# Side-chain preferences of a minibinder against a tautomerase-like protein

The target is a 4-oxalocrotonate tautomerase-like domain-containing protein from Alphaproteobacteria.

Target sequence: MPYIEVLAPPVSPTGKAALAKSVTEGLISAFGVGPETITLFFLPVAPGDYAHAGEMGSAQTSQRILLKVHAYRRSEAQRRAAAVALTQGVCAAYGVPGADVAVYFLDREKDEVAHDSRLASDTKDA

Starting minibinder, 64 residues: SFEAEYEAFKSLPDAEKQAIELEKAYGIELDPKEAKSGEQYARMLFVIFKSLLAMQGLTLADAQ

The two are predicted to dock like this:
């Protein structure tokens, strides 16, 4: 089920492919899910659409990157492992320090997720 | 492949001890009771170990 939104500046197709691989591999190991359950979206954020500490991105030398990880609830240890792996993946793909990377875990209940018009609570899935 | 890398990790001498020591140096300590199984715990150690090595410009081959 995990769906990941990457809010970041545009990056090369090679960088996107590298991050997609890193996120998939990281969550397989950290969350114990199959690769087929993992979907990643890139949501490019221009400097004019970003602000930090009350200043627009056009006035800053760097931009924070946010990964929003929608998944069924995991343990703190699993989230810690995922945070390390995903942060490293972003650092490698975007050439940024870890301090610029935030990973938010958004815990979903099965009645908050639907595929093919059906709630996950109406079926068995991982 | 990623699964081949995981098998290589498990084959390292004292693989989990090496991973725990490196992770602890980065302020990371995993509670094995929070893993679904011993295999899941090993996979979490592996992916953190690989990630921390990569942050240093290293690979699993360099940890042999």
């Amino acid at each position: 089920m995990p769906y990941i939104e990457v809010l970041a500046p545009p990056v090369s197709p090679t960088g996107k492919a590298a991050l997609a691989k890193s996120v998939t591999e990281g969550l397989i190991s950290a969350f114990g899910v199959g690769p087929e359950t993992i979907t990643l979206f890139f949501l490019p954020v221009a400097p004019g659409d970003y602000a930090h500490a009350g200043e627009m991105g056009s006035a800053q030398t760097s931009q924070r990157i946010l990964l929003k990880v929608h998944a069924y609830r995991r343990s703190e240890a699993q989230r810690r492992a995922a945070a390390v792996a995903l942060t490293q993946g972003v650092c490698a793909a975007y050439g940024v320090p870890g301090a610029d990377v935030a990973v938010y875990f958004l815990d979903r209940e099965k009645d908050e997720v639907a595929h093919d018009s059906r709630l996950a609570s109406d079926t068995k899935d991982a | 492949s990623f699964e081949a890398e995981y098998e290589a990790f498990k084959s390292l001498p004292d693989a989990e001890k090496q991973a725990i020591e490196l992770e602890k140096a980065y302020g990371i300590e995993l509670d094995p009771k929070e893993a679904k199984s011993g295999e899941q715990y090993a996979r979490m150690l592996f992916v953190i170990f690989k990630s921390l090595l990569a942050m240093q410009g290293l690979t699993l081959a360099d940890a042999q």

The site comprises two helical stretches of the target, Glu25 to Phe31 and Glu76 to Gln88, with the adjoining loop residues Gly32, Arg74 and Ser75. All structures and binding effects described here are computed, not measured. Each step makes one substitution in the working design, the best variant up to that point.

## The binder's third helix

The first step changes leucine 52 to phenylalanine, where the leucine rests against target Val84. Relative to the starting design, the substitution weakens the predicted association. The variant has no reliably modelled pose, but the ring may be too bulky for this contact.

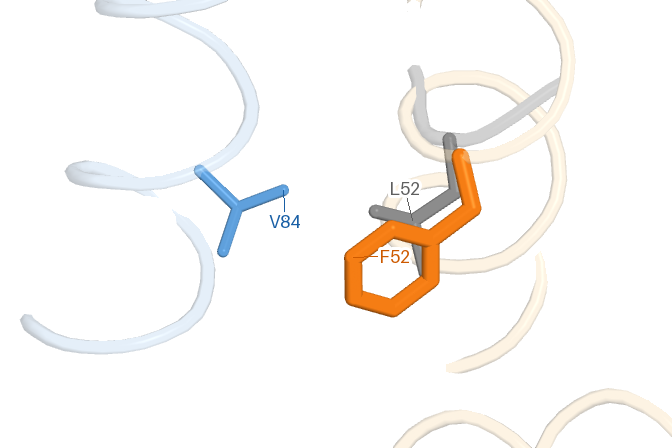
Leucine 52 (gray) to phenylalanine (orange), with target Val84 in blue. Throughout, dashed lines are the polar contacts of just the one model drawn; a bond that most other predictions lack is treated as absent in the text.

The next substitution, methionine 44 to isoleucine, alters a side chain lying across target Ala77, Gln78 and Ala81. This form is predicted to grip the target less tightly. Its placement is uncertain; a shorter, branched residue plausibly lacks methionine's reach.

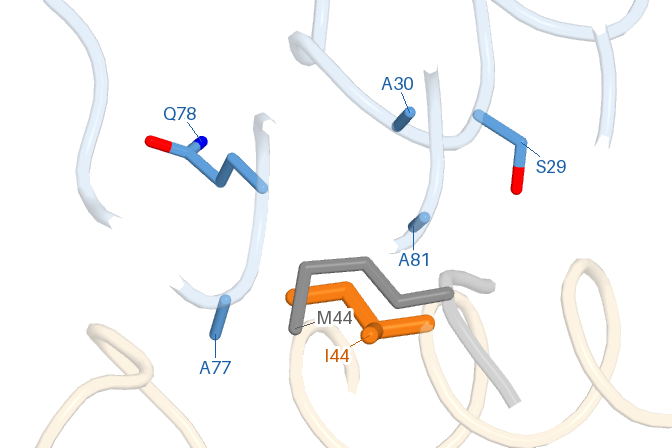
Methionine 44 to isoleucine, with target Ala77, Gln78 and Ala81.

Changing arginine 43 to glutamate reverses the charge of a residue that leans on target Ser29. The variant is predicted to bind worse and is dropped. No dependable complex emerges, so lost packing cannot be distinguished from an effect of charge.

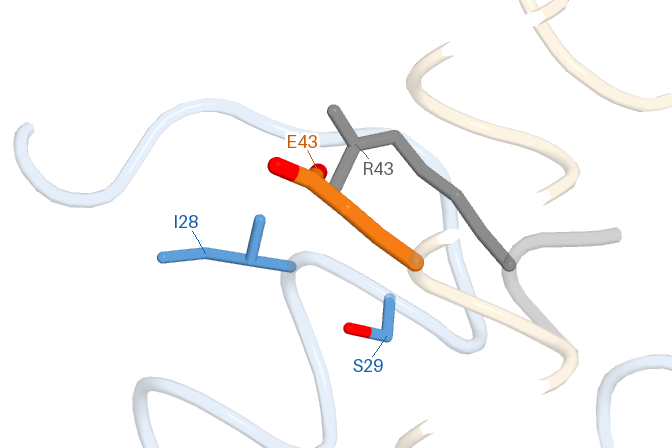
Arginine 43 to glutamate, with target Ile28 and Ser29.

## The binder's loop and first helix

In the loop, lysine 36 to glutamate replaces a positive residue close to target Arg74. Binding is expected to be tighter than in the working design, and the substitution is carried forward. Glu36 hydrogen bonds to target Gln78, and the gain probably reflects both this bond and relief of the repulsion between like charges.

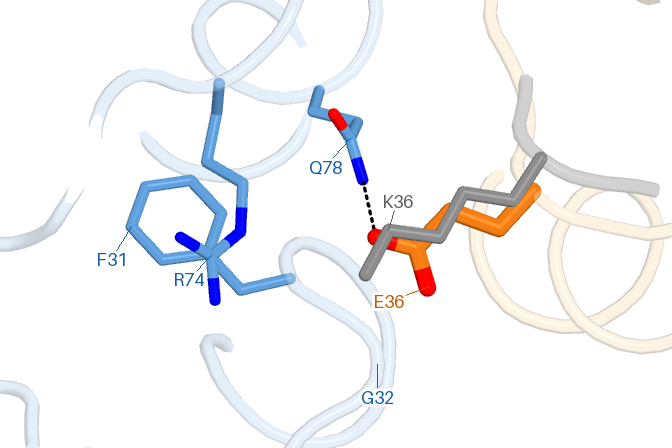
Lysine 36 to glutamate, with target Arg74 and Gln78.

In the first helix, phenylalanine 2 to tyrosine adds a hydroxyl to a ring that contacts target Glu25. The modelled association is favored over that of the working design, so Tyr2 is retained. It packs against target Glu25 and Ile28 and hydrogen bonds to target Ser29. These additions apparently outweigh a new approach of binder Glu5 to the similarly charged target Glu25.

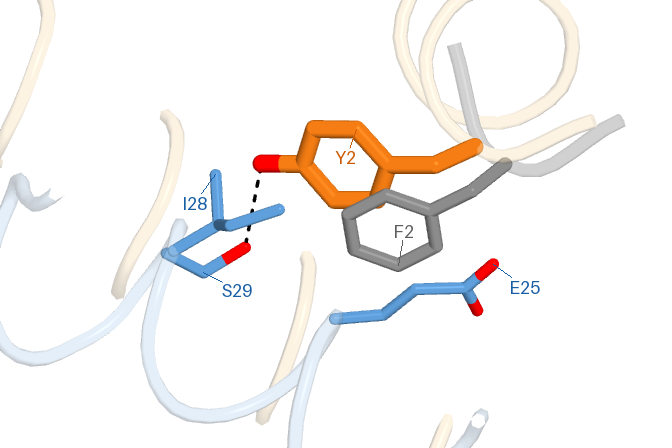
Phenylalanine 2 to tyrosine, with target Glu25, Ile28 and Ser29.

The next step converts glutamate 34 to asparagine. The glutamate sits against target Ser75 and Ala77, bonds through its backbone to Ser75, and hydrogen bonds to the backbone of Glu76 and Ala77, despite Glu76's negative charge. The substitution greatly weakens the computed association. Asn34 only grazes Ser75 and Ala77, and binder Ile48 loses target Val84. Backbone amides at the start of a helix welcome a carboxylate, which probably matters more here than the nearby repulsion.

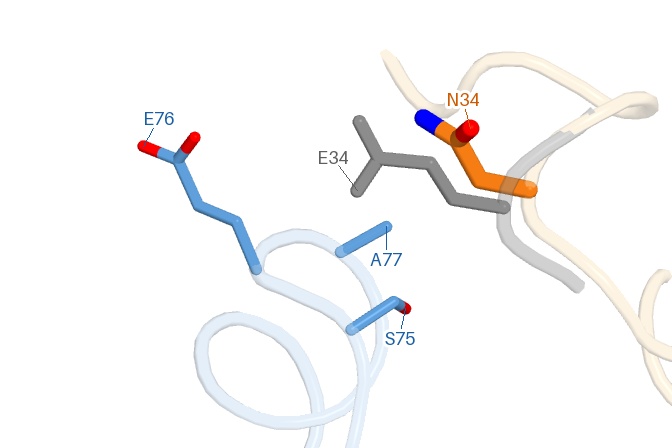
Glutamate 34 to asparagine, with target Ser75, Glu76 and Ala77.

## The helical packing face

Methionine 44 to phenylalanine revisits the contact with target Ala77, Gln78 and Ala81. The aromatic form is predicted to grip far less tightly. It cannot be placed with confidence, but together with the isoleucine result it suggests a need for a slender, flexible chain.

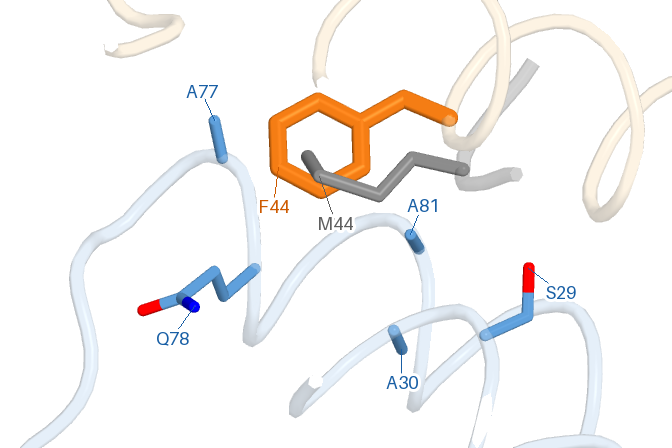
Methionine 44 to phenylalanine, with target Ala77, Gln78 and Ala81.

Serine 51 to tryptophan enlarges a residue that meets target Val84 and Gln88. The variant is discarded, with much poorer predicted binding. Its pose is unresolved, perhaps because the helices approach too closely to admit an indole ring.

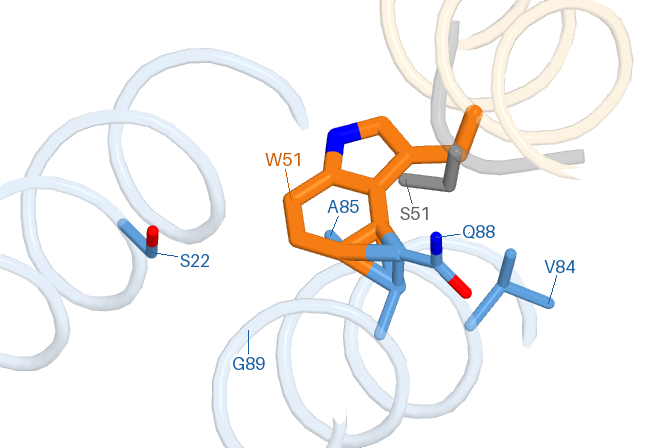
Serine 51 to tryptophan, with target Val84, Ala85 and Gln88.

Serine 51 to isoleucine puts a smaller hydrophobic group at the same Val84 and Gln88 contact. Binding is expected to be looser than in the working design. The binder shifts, bringing Ile51 against target Ser22, Gln88 and Gly89. Binder Ile28 moves from target Arg80 to Gln88, binder Leu30 leaves target Ala77, and binder Glu34 trades its backbone bond to target Ser75 for a salt bridge with Arg80. The added bulk seems to displace the loop, and the new contacts do not appear to compensate.

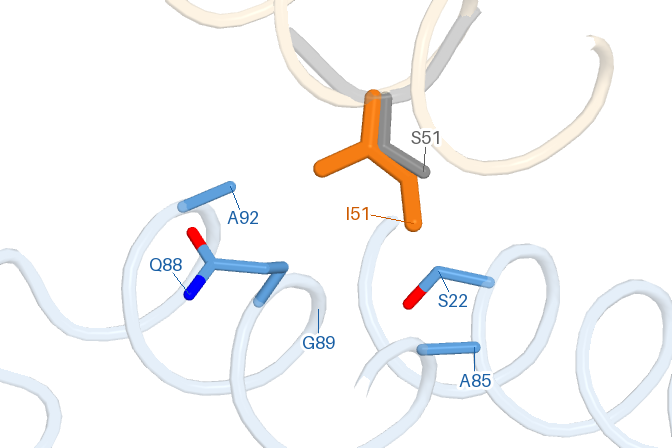
Serine 51 to isoleucine, with the earlier binder laid onto the new pose beside target Ser22, Gln88 and Gly89.

## The loop and the neighboring helix face

Glutamate 29 to aspartate shortens a binder loop residue that only brushes target Arg80. The modelled association is disfavored relative to the working design. Asp29 makes no lasting target contact, although so marginal a loss does not clearly explain the result.

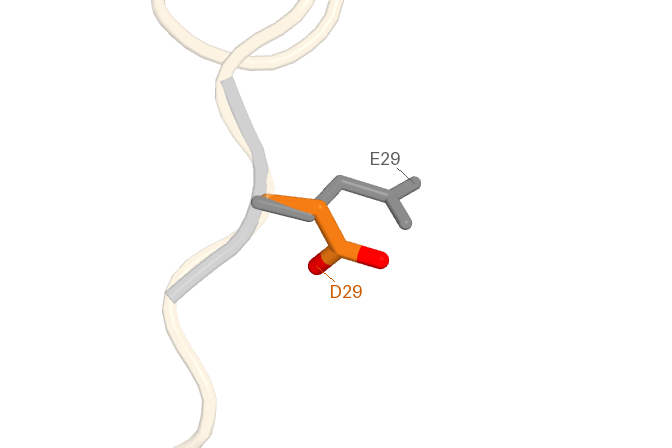
Glutamate 29 to aspartate, with no target residue near enough to be drawn.

Serine 51 to arginine places a long, charged chain where serine touches target Val84 and Gln88. This sharply weakens the predicted association. No reliable pose is found, and since aromatic, aliphatic and charged replacements all fare worse, size is the likely common cause.

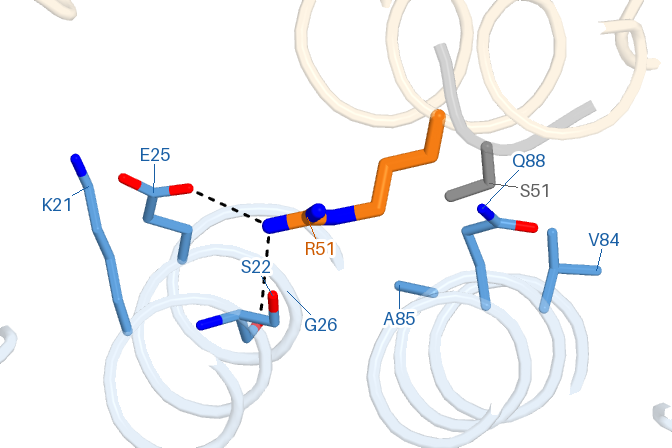
Serine 51 to arginine, with target Glu25, Val84 and Gln88.

Glutamate 34 to aspartate keeps the charge but shortens the residue that engages target Ser75, Glu76 and Ala77. This form is computed to hold the target much less tightly. Asp34 retains the backbone bond to Ser75 and packing against Ala77, but loses the hydrogen bonds to the Glu76 and Ala77 backbone. Charge alone seems insufficient without glutamate's reach.

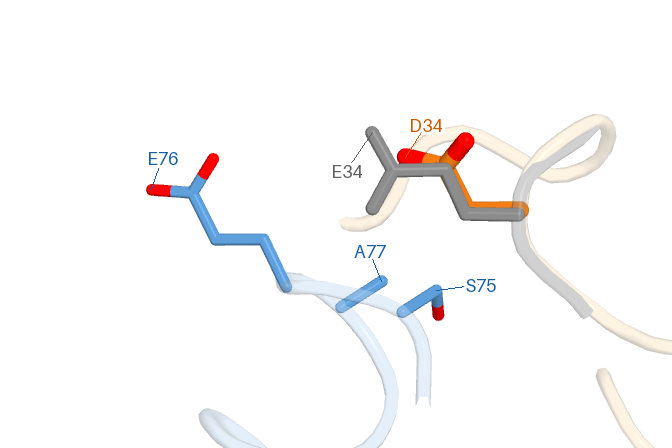
Glutamate 34 to aspartate, with target Ser75, Glu76 and Ala77.

Valine 47 to tyrosine alters a residue that touches both target helices, at Ser29 and Ala85. The variant is predicted to bind far worse and is set aside. Tyr47 keeps both partners, adds packing against target Glu25 and Gly26, and hydrogen bonds to Glu25. These contacts do not explain the decline, though accommodating the ring may strain the fit.

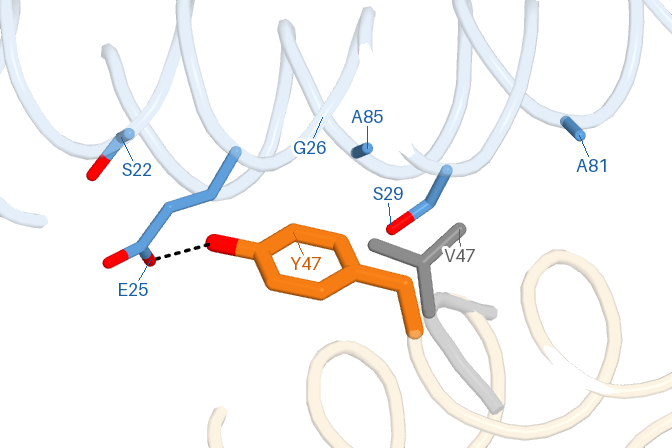
Valine 47 to tyrosine, with target Glu25, Gly26, Ser29 and Ala85.

## From the binder's second helix to its third

Glutamate 23 to glycine removes a second-helix side chain that has no persistent target contact. The predicted association is favored over that of the working design, and Gly23 joins Tyr2 and Glu36. The glycine makes no steady contact either, but the following loop engages further: binder Ile28 reaches target Val84, the backbone of binder Glu29 bonds to target Arg80, and binder Leu30 meets target Ala81. Added backbone freedom may let the loop settle against the target.

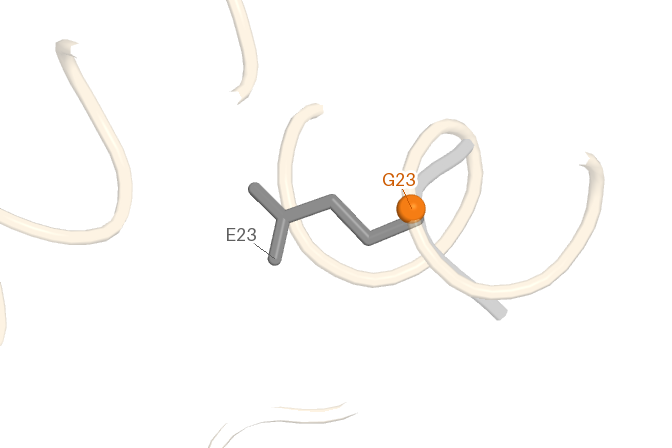
Glutamate 23 to glycine, with no target residue near enough to be drawn.

Glutamate 34 to histidine exchanges the carboxylate at target Ser75, Glu76 and Ala77 for an imidazole ring. Binding is expected to be far looser than in the working design. The pose is uncertain, but histidine presumably fails, like asparagine and aspartate, to reproduce the bonds to the target backbone.

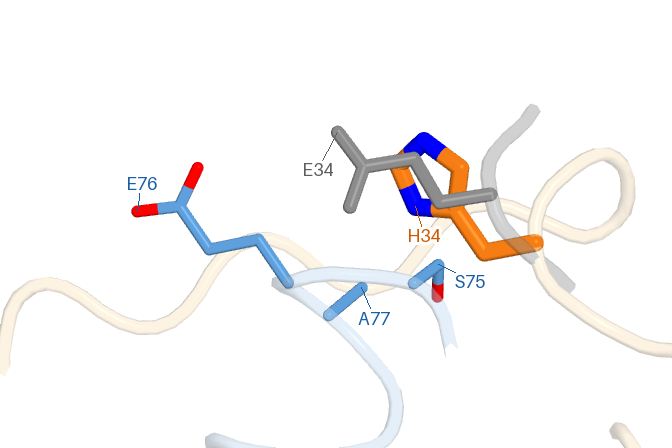
Glutamate 34 to histidine, with target Ser75, Glu76 and Ala77.

Glutamine 40 to alanine truncates a residue that hydrogen bonds to the backbone of target Ser29 and Ala30. The substitution greatly weakens the modelled association. Ala40 scarcely reaches Ser29, and binder Glu29, Leu30 and Glu36 lose their respective interactions with target Arg80, Ala81 and Gln78. Binder Met44 and Met55 pick up target Ala30 and Thr87, apparently to little benefit. The glutamine amide probably anchors the wider interface.

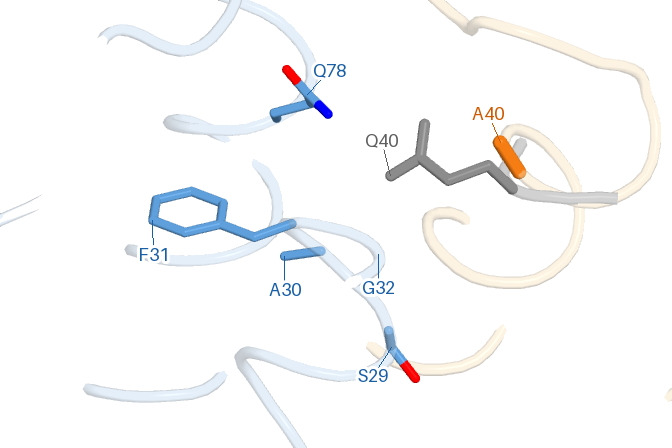
Glutamine 40 to alanine, with target Ser29, Ala30 and Gln78.

Phenylalanine 46 to serine removes a ring in only glancing contact with target Ser29. This form is predicted to grip far less tightly. No trustworthy pose results, and the direct contact hardly accounts for the loss; the ring may instead support the binder's own fold.

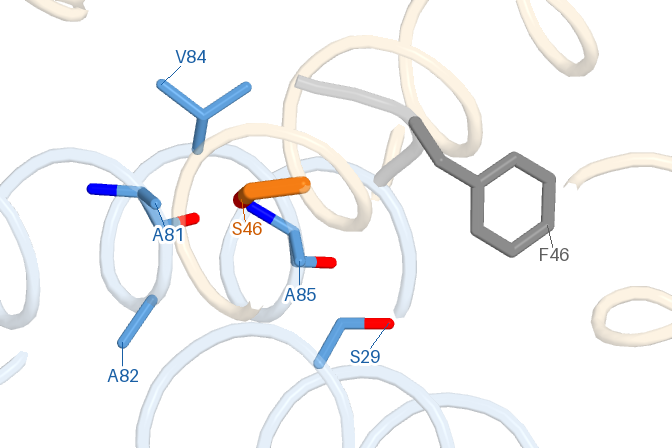
Phenylalanine 46 to serine, with the variant laid onto the earlier pose beside target Ser29, Ala81 and Ala85.

## The interface as a whole

The best design of the series combines lysine 36 to glutamate, phenylalanine 2 to tyrosine and glutamate 23 to glycine. It ranks far above the starting design in predicted binding, and its interface is modelled with confidence.

Final sequence: SYEAEYEAFKSLPDAEKQAIELGKAYGIELDPKEAESGEQYARMLFVIFKSLLAMQGLTLADAQ

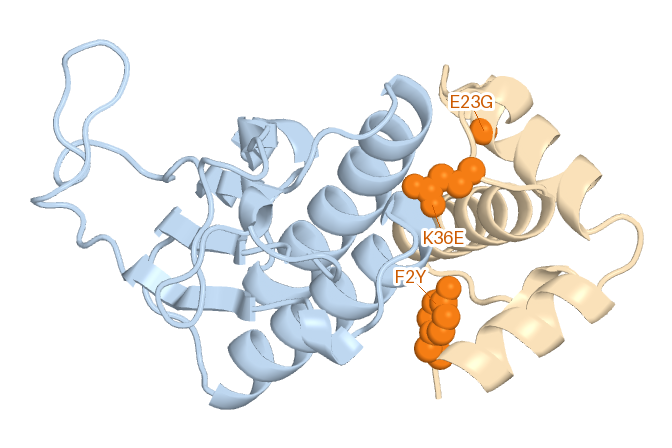
The final complex, with the target in pale blue, the binder in pale orange and the substituted side chains as orange spheres.

The predictions favor a binder that lays a closely fitting helix across both target helices. Binder position 44 prefers flexible methionine against target Ala77, Gln78 and Ala81. Position 47 suits compact valine between target Ser29 and Ala85, position 51 a small serine beside target Val84 and Gln88, and position 52 leucine on Val84. Binder Ile28, Leu30, Ile48, Ala54 and Met55 extend the packing, and Lys50 forms a salt bridge with target Glu25, although none of these is varied here.

Around this face, the predictions favor polar side chains long enough to reach the target backbone: binder Glu34 at target Glu76 and Ala77, and binder Gln40 at target Ser29 and Ala30. They also prefer glutamate over lysine at binder position 36, near target Arg74, and tyrosine at position 2, bonded to target Ser29. Binder Gly23, Glu29, Arg43 and Phe46 are each preferred to the one alternative compared, for less certain reasons. The changes to avoid are added bulk or branching on the packing face, shorter or reshaped polar anchors, and removal of the ring at position 46.